# Teaching a nanobody to hold a two-helix surface: a walk through its mutants

The target was a DUF86 domain-containing protein from Lentisphaerota, and the binder was a nanobody. Residues are numbered sequentially along each chain shown, not by an antibody scheme.

Target sequence: MLTDQERIDHMIEVIDHLLEITAGMTVDVYISSIEKQYAVKYALIMLGEDAASISDAVKNQFPNVPWRSIRGMRNMIAHDYIKTDDEIVFQTAVTDIAPLRERLIAVKNAI

Starting binder sequence: QVQLVESGGGLVQAGGSLRLSCAASGRDRVLKGVGWFRQAPGKEREIVGAIEYVPREIYYADSVRGRVTISRDYAQNTVYLQMNSLKPEDTAVYYCAAVTSLQPGPVYVESVYDYWGQGTQVTVSS

The site lay mostly on two of the target's helices. One offered R68, S69, G72, M73 and M76; the other offered I88, Q91, T92 and D96. Loops added P63 to P66 and I82 to D85. It was a mixed surface, with greasy patches beside a positive charge at R68 and negative ones at D85 and D96.

In the starting binder, K32 of CDR1 reached I88, T92 and D96. In CDR2, E52 and E57 paired with R68, while V54 packed against G72 and M73. In CDR3, L102 sat among P66, S69, T92 and D96.

Every structure and every change in binding described here was computed by a model judging predicted interfaces; none was measured. Each mutant was compared with the template, the best design up to that point.

## K32Y and P55V

The first mutant changed CDR1 and CDR2. The binder's K32 packed on the target's I88, hydrogen-bonded to T92 and formed a salt bridge with D96. P55 rested on R68. Together, the swaps were predicted to render the binder stickier toward the target, and both were carried into the template.

Y32 packed on I88 and Q91 and hydrogen-bonded to T92 and D96, while V55 stayed on R68. E52 lost its salt bridge with R68. Tyrosine probably helped by offering both an aromatic ring and a hydroxyl, though P55V may have shared in the gain.

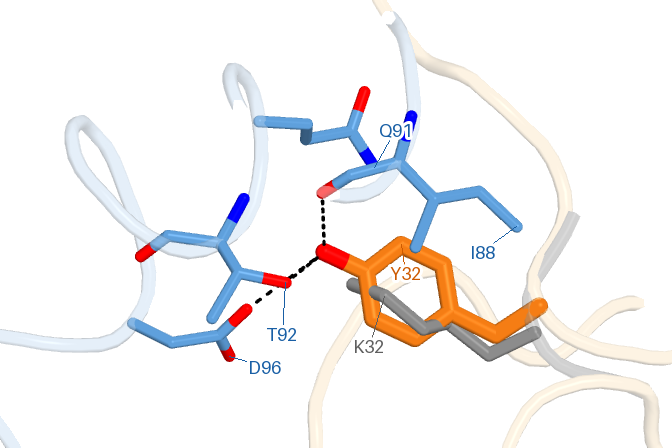
Close-up of K32Y beside target residues I88, Q91, T92 and D96, with the old side chain gray, the new one orange and the target blue. Throughout, dashed lines are the polar contacts of just the one model drawn; the text goes by what most predictions agree on, which may be fewer bonds.

## V55T and S101Q

The binder's V55 packed on the target's R68, and S101 in CDR3 only grazed D96. In simulations of the complex, this mutant bound far less favorably than the template, so neither swap was kept.

T55 still lay on R68 and Q101 still grazed D96. E52 even regained its salt bridge with R68, but L102 let go of T92. Threonine is more polar than valine and glutamine bulkier than serine, yet the contacts alone don't account for so large a drop.

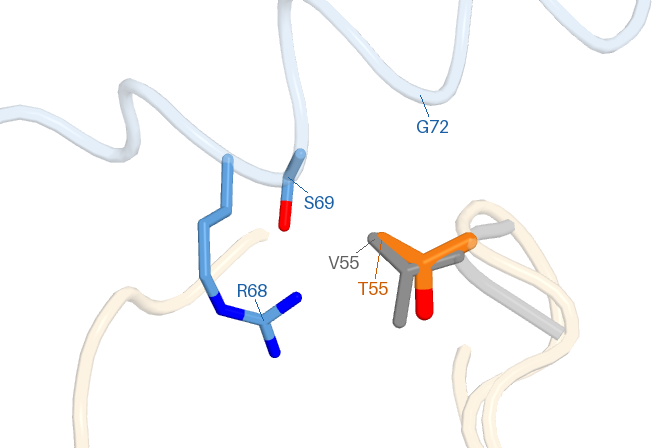
Close-up of V55T beside target residues R68, S69 and G72.

## L31P and Y53F

The binder's L31 made only marginal contact with the target's I88, and Y53 had no lasting contact. The mutant with both swaps was predicted to bind the target more avidly than the template, and both were carried forward.

F53 now packed on I88, while P31 touched it no more than L31 had. E52 recovered its salt bridge with R68, and the framework's R72 formed one with D85. Losing tyrosine's hydroxyl may have suited F53 to greasy I88, but L31P could also have contributed.

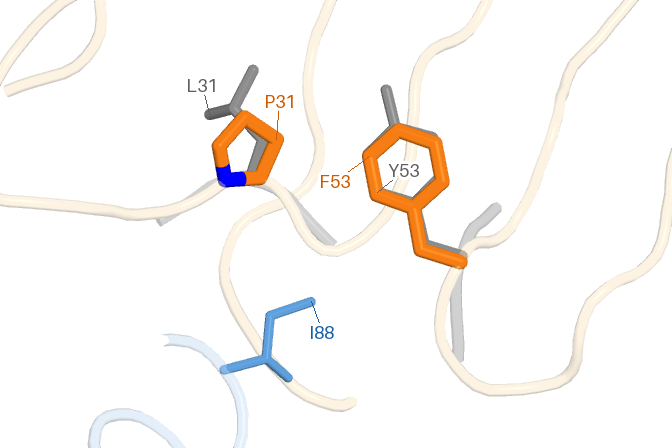
Close-up of Y53F and L31P beside target residue I88.

## Y32K and E57D

This mutant restored the starting lysine at 32 and shortened the acid at 57. In the template, Y32 packed on the target's I88, Q91 and D96 and hydrogen-bonded to T92 and D96; E57 held R68 through a salt bridge. The computed interaction lost strength against the template, and the swaps were dropped.

K32 regained its salt bridge with D96 but gave up the hydrogen bonds and Q91. D57 kept the bridge to R68. One charge pair perhaps could not replace tyrosine's mixture of contacts, although E57D was not tested separately.

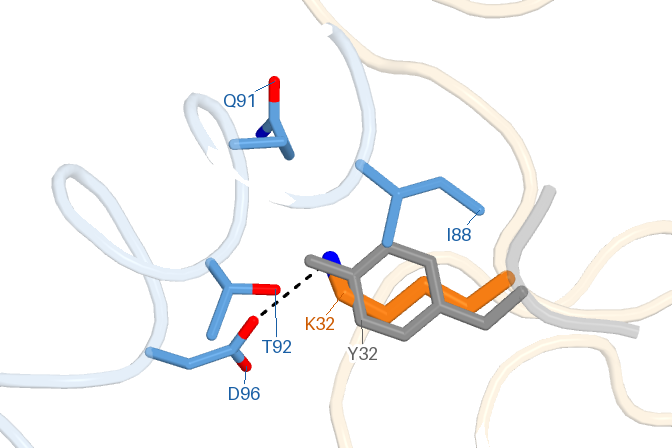
Close-up of Y32K beside target residues I88, Q91, T92 and D96.

## F53I and L102R

The binder's F53 packed on the target's I88. L102 nestled among P66, S69, T92 and D96, and its backbone hydrogen-bonded to D96. With both swaps introduced, the predicted affinity fell steeply, and the template stood.

The model settled on no trustworthy pose, so no new contacts can be read. Arginine is long and charged, a likely poor replacement for a compact, greasy leucine, even with D96 nearby. The share owed to F53I is unknown.

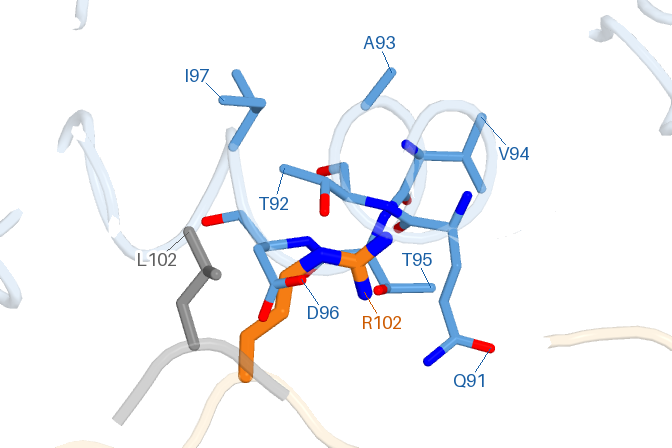
Close-up of L102R laid onto the earlier design's pose, beside target residues Q91 to I97.

## Y32H and P104M

The binder's Y32 bridged the target's I88, Q91, T92 and D96, while P104 in CDR3 packed on N64 and P66. Note: this pair was expected to weaken the complex badly, and it was set aside.

Again the modelled pose was too uncertain to interpret. Histidine is smaller than tyrosine and lacks its hydroxyl, and methionine is more flexible than proline. Either change could have hurt.

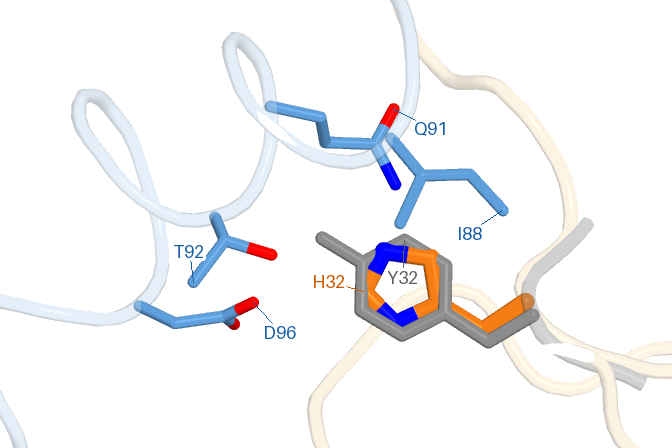
Close-up of Y32H beside target residues I88, Q91, T92 and D96.

## Y32Q and F53L

Both swaps removed an aromatic ring from the binder: Y32, with its packing and hydrogen bonds across the target's I88, Q91, T92 and D96, and F53, which packed on I88. The mutant was predicted to be much less sticky toward the target, and the template was unchanged.

No dependable pose emerged. Glutamine can hydrogen-bond and leucine can pack, but neither has a ring, and that shared loss is a plausible reason for the decline.

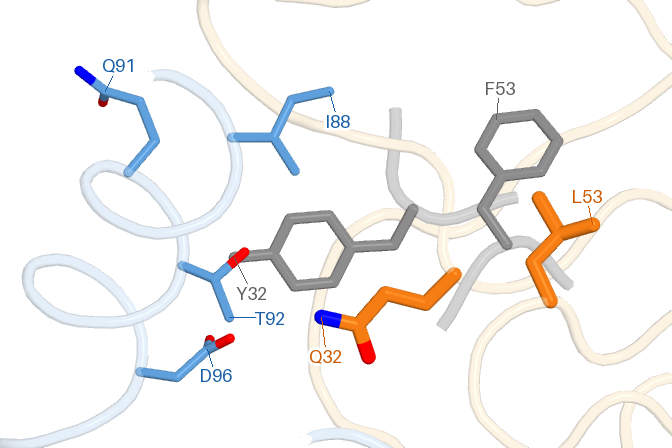
Close-up of Y32Q and F53L beside target residues I88, Q91, T92 and D96.

## E52Y and L102I

The binder's E52 formed a salt bridge with the target's R68, and L102 filled its place among P66, S69, T92 and D96. In the modelled complex, the mutant bound far less favorably than the template, and neither swap survived.

The pose was unreliable, leaving the contacts unreadable. Tyrosine removed a negative charge near R68, while isoleucine kept leucine's greasiness but not its shape. The two effects cannot be separated.

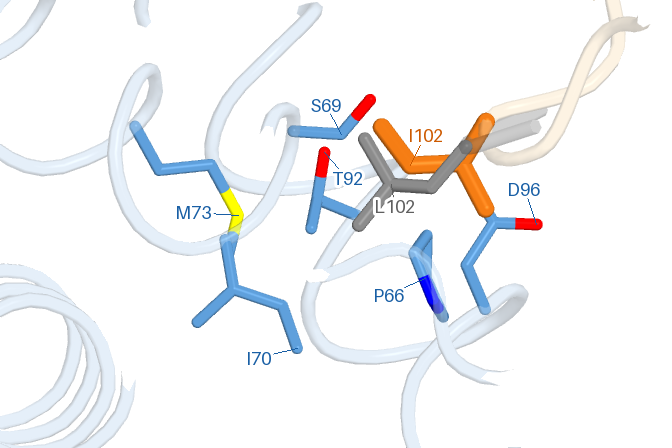
Close-up of L102I beside target residues P66, S69, I70, M73, T92 and D96.

## Y32H and E57Q

Histidine returned at 32 with a different partner. The binder's Y32 held the target's I88, Q91, T92 and D96, and E57 held R68 by a salt bridge. This mutant should bind the target far less avidly than the template, according to the model, and was not kept.

Here the contacts were visible. H32 packed on I88 and hydrogen-bonded to Q91, but lost T92 and D96. Q57 kept only a hydrogen bond to R68. The smaller ring at 32 and the missing charge at 57 both probably cost something.

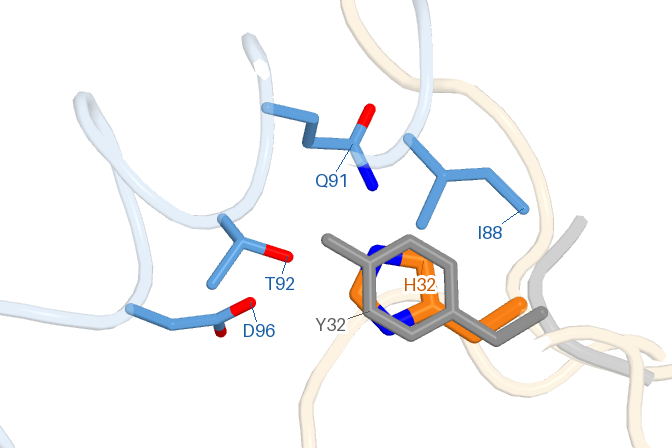
Close-up of Y32H beside target residues I88, Q91, T92 and D96.

## F53Y and T100S

One swap put the starting tyrosine back at 53, where the binder's F53 packed on the target's I88. The other changed T100 in CDR3, whose backbone hydrogen-bonded to Q91. The predicted interaction lost a great deal of strength against the template, which remained in place.

Y53 still packed on I88, but S100 lost the hydrogen bond to Q91. E52 also lost R68, and Q103 lost its backbone hydrogen bond to S69. Serine is smaller than threonine and may have loosened the loop, though F53Y came with it.

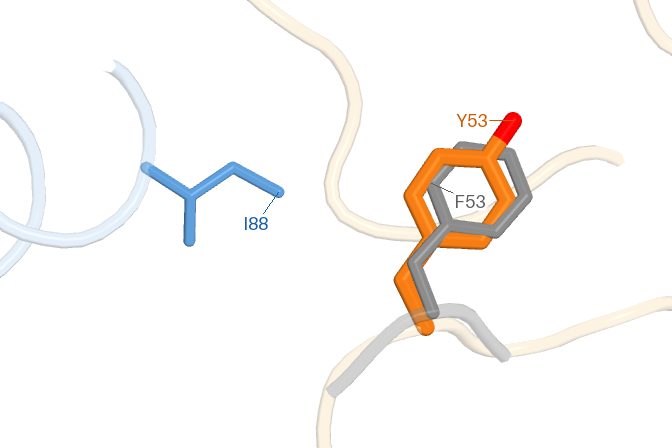
Close-up of F53Y beside target residue I88.

## E52H and L102V

The binder's E52 paired with the target's R68, and L102 packed on P66, S69, T92 and D96. With both swaps in place, the computed affinity dropped sharply, and the template stayed as it was.

H52 found no lasting partner. V102 kept P66 and D96 but lost its packing on S69 and T92, and V30 slipped off E87 and I88. Valine is shorter than leucine and probably filled the space less well, while histidine gave up the acid's charge.

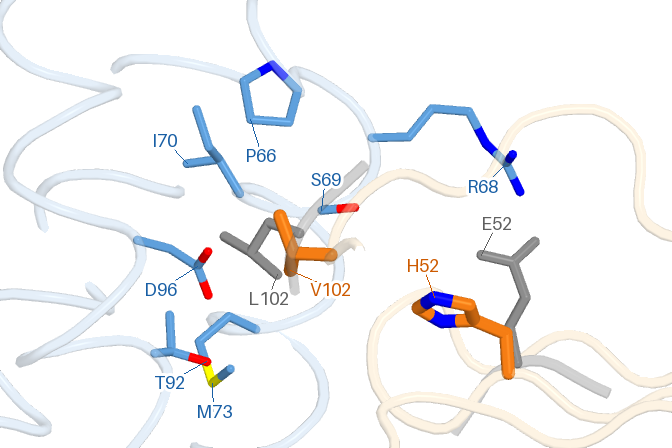
Close-up of L102V and E52H beside target residues P66, R68, S69, I70, M73, T92 and D96.

## Y32M and E57L

These swaps put greasy side chains where the binder's Y32 packed and hydrogen-bonded around the target's I88, Q91, T92 and D96, and where E57 formed a salt bridge with R68. Note: the pair was expected to weaken the complex severely, and it was discarded.

M32 packed on I88 alone, and L57 hardly met R68. Neither side chain could replace the lost polar contacts, the likeliest reason for the fall.

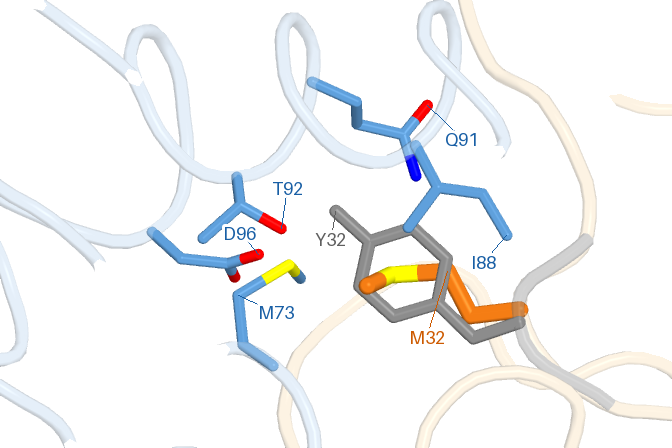
Close-up of Y32M beside target residues M73, I88, Q91, T92 and D96.

## V54S and E57R

The binder's V54 packed on the target's G72 and M73, beside E57 and its salt bridge to R68. The double mutant was predicted to be far less sticky toward the target, and the template held.

The model offered no credible pose. R57 would have brought one positive charge toward another at R68, a probable source of repulsion. Small, polar serine may also have packed poorly.

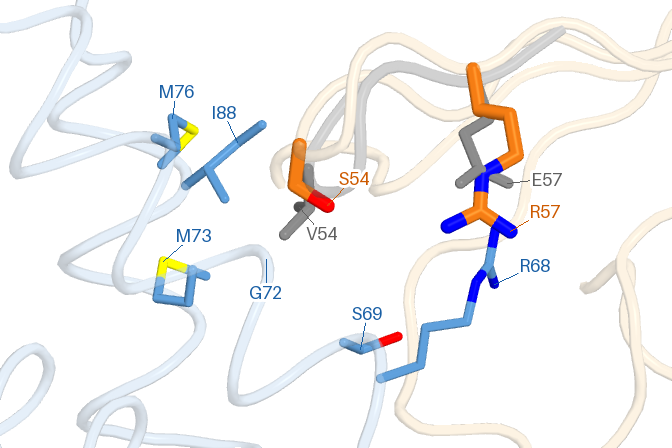
Close-up of V54S and E57R laid onto the earlier design's pose, beside target residues R68, S69, G72, M73, M76 and I88.

## T100D and L102I

Both swaps fell in CDR3. The binder's T100 made a backbone hydrogen bond to the target's Q91, and L102 packed on P66, S69, T92 and D96 while its backbone bonded to D96. In simulations, this mutant bound much less favorably than the template, so it went no further.

D100 lost Q91. I102 kept most of its packing but lost S69 and the backbone bond to D96. An added negative charge not far from D96 may have been unwelcome, and isoleucine's different shape may have mattered too.

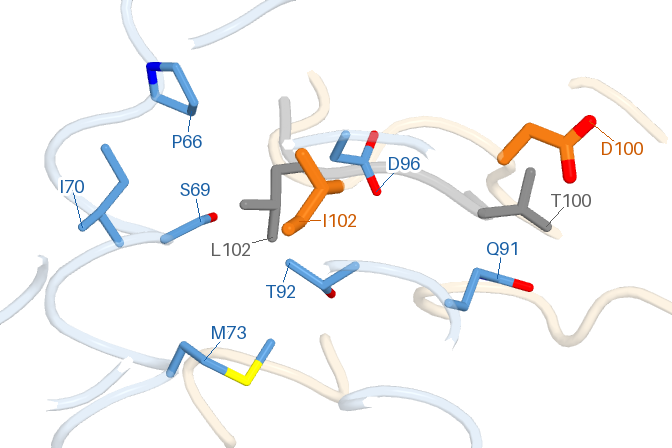
Close-up of L102I and T100D beside target residues P66, S69, I70, M73, Q91, T92 and D96.

## V55I and L102M

The binder's V55 packed on the target's R68, and L102 occupied its usual place among P66, S69, T92 and D96. By prediction, the mutant should bind about as avidly as the template, so the swaps were not adopted.

M102 kept all of leucine's contacts and added I70 and M73, while I55 reached S69 as well as R68. Against that, E52 lost its salt bridge with R68 and Q103 its hydrogen bond to S69. The extra greasy contact may have offset those losses.

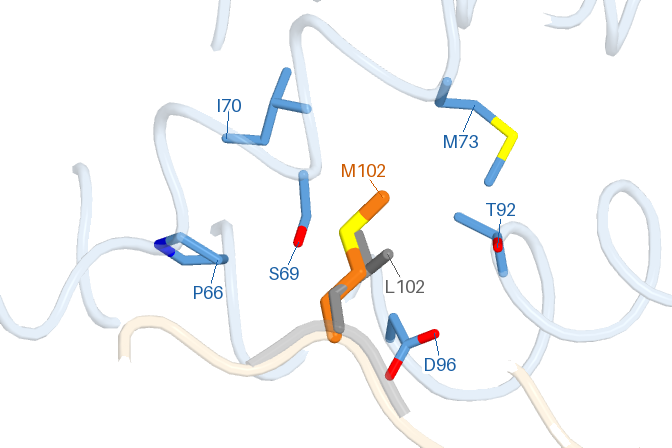
Close-up of L102M beside target residues P66, S69, I70, M73, T92 and D96.

## R29K and E52D

The binder's R29 lay at the edge of the target's Q91, and E52 formed a salt bridge with R68. The modelled interaction gained strength over the template, and both swaps were carried forward.

K29 remained at the edge of Q91, while the shorter D52 lost its steady contact with R68. Elsewhere, V54 gained S69 and R56 packed on M76. These small additions may have helped, but the contacts don't clearly explain the gain.

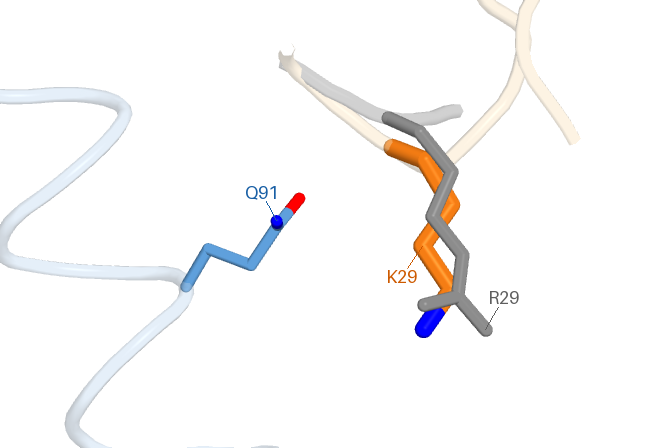
Close-up of R29K beside target residue Q91.

## V55P and S101G

The starting proline came back at 55, where the binder's V55 packed on the target's R68. S101, which skirted D96, became glycine. The predicted affinity fell heavily, and the template was retained.

P55 packed on R68 and G72, and D52 gained a salt bridge with R68. L102, however, lost its backbone hydrogen bond to D96. Glycine is unusually flexible and may have unsettled the loop, but V55P could have contributed.

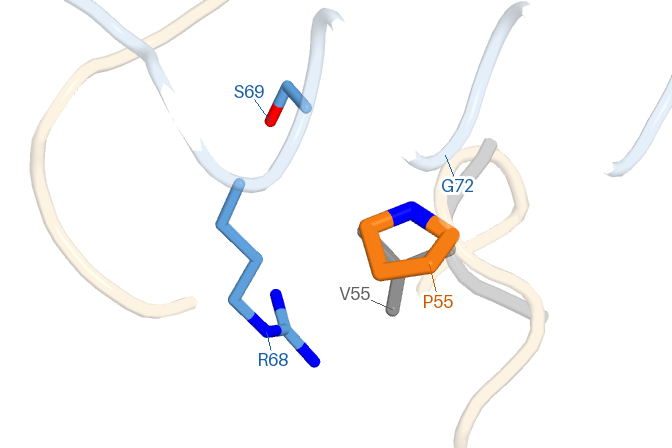
Close-up of V55P beside target residues R68, S69 and G72.

## Y32W and R56N

The binder's Y32 packed and hydrogen-bonded around the target's I88, Q91, T92 and D96. R56 packed on M76 and I82 and hydrogen-bonded to the backbone of K83. Note: this pair was expected to weaken the complex greatly, and it was rejected.

The pose could not be trusted. Tryptophan kept an aromatic ring but was bulkier and lacked tyrosine's hydroxyl, while asparagine was too short to match arginine's reach. Either could plausibly have done the damage.

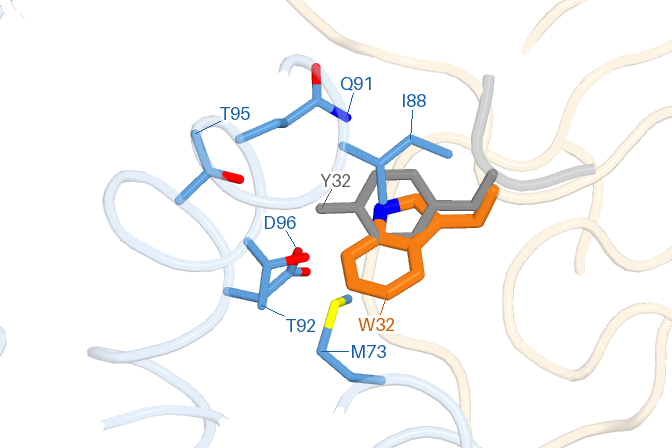
Close-up of Y32W laid onto the earlier design's pose, beside target residues M73, I88, Q91, T92, T95 and D96.

## S101T and L102S

These neighboring swaps in CDR3 replaced the binder's S101, which skirted the target's D96, and L102, which packed on P66, S69, T92 and D96. The mutant was predicted to be far less sticky toward the target, and the template stood.

No pose was firm enough to show new contacts. Serine is small and polar, so it probably left leucine's greasy contacts unfilled.

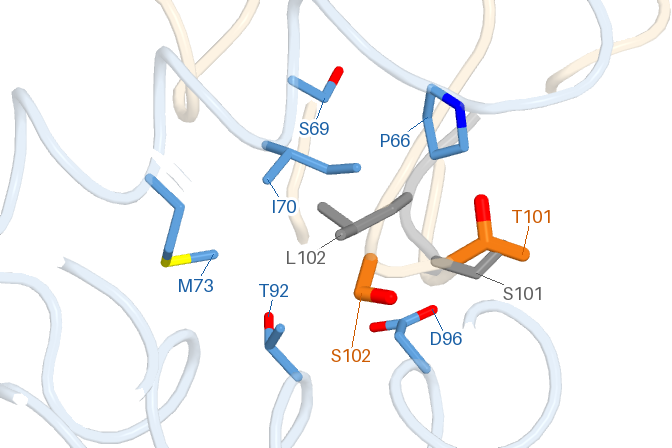
Close-up of L102S and S101T laid onto the earlier design's pose, beside target residues P66, S69, I70, M73, T92 and D96.

## The best design

The best design was the template from the R29K and E52D mutant. It combined R29K, L31P, K32Y, E52D, Y53F and P55V, and was predicted to bind far better than the starting binder.

Final binder sequence: QVQLVESGGGLVQAGGSLRLSCAASGRDKVPYGVGWFRQAPGKEREIVGAIDFVVREIYYADSVRGRVTISRDYAQNTVYLQMNSLKPEDTAVYYCAAVTSLQPGPVYVESVYDYWGQGTQVTVSS

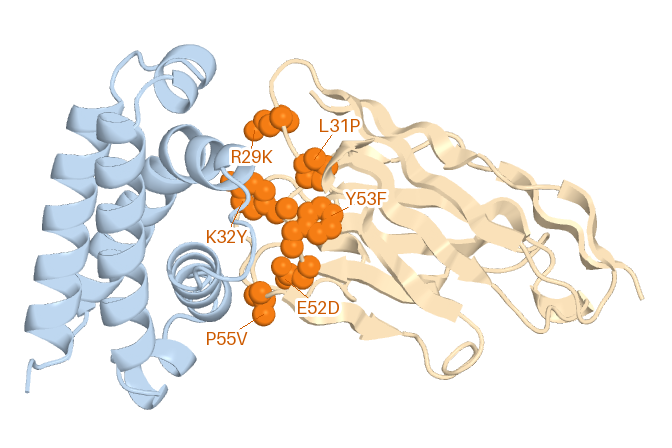
The whole final complex, with the target pale blue, the binder pale orange and the side chains that differ from the start shown as orange spheres.

## What this target wants from a binder

The predictions favored a tyrosine at binder position 32, where it could pack on the target's I88 and Q91 and hydrogen-bond to T92 and D96. Lysine was worse, and histidine, glutamine, methionine and tryptophan much worse, though each had a partner swap.

Position 102 wanted a long, flexible, greasy side chain against P66, S69 and T92. Leucine served well and methionine matched it alongside V55I. Isoleucine, valine, serine and arginine all appeared in much weaker mutants.

Facing R68, position 57 favored glutamate. Aspartate kept the salt bridge but came in a weaker mutant, and losing or reversing the charge went with large losses. Position 52 accepted aspartate in place of glutamate, even without a steady contact, whereas tyrosine and histidine fared badly.

Phenylalanine at 53 suited I88, and valine at 55 suited the surface by R68, with isoleucine apparently tolerated. The case against other residues there is less certain because of their partners. V54, R56 and P104 made useful-looking contacts, but their swaps were never tested alone.

Finally, the predictions favored leaving T100 and S101 alone. Every mutant that changed either one did much worse, perhaps because this stretch helps position L102, though no swap there was isolated.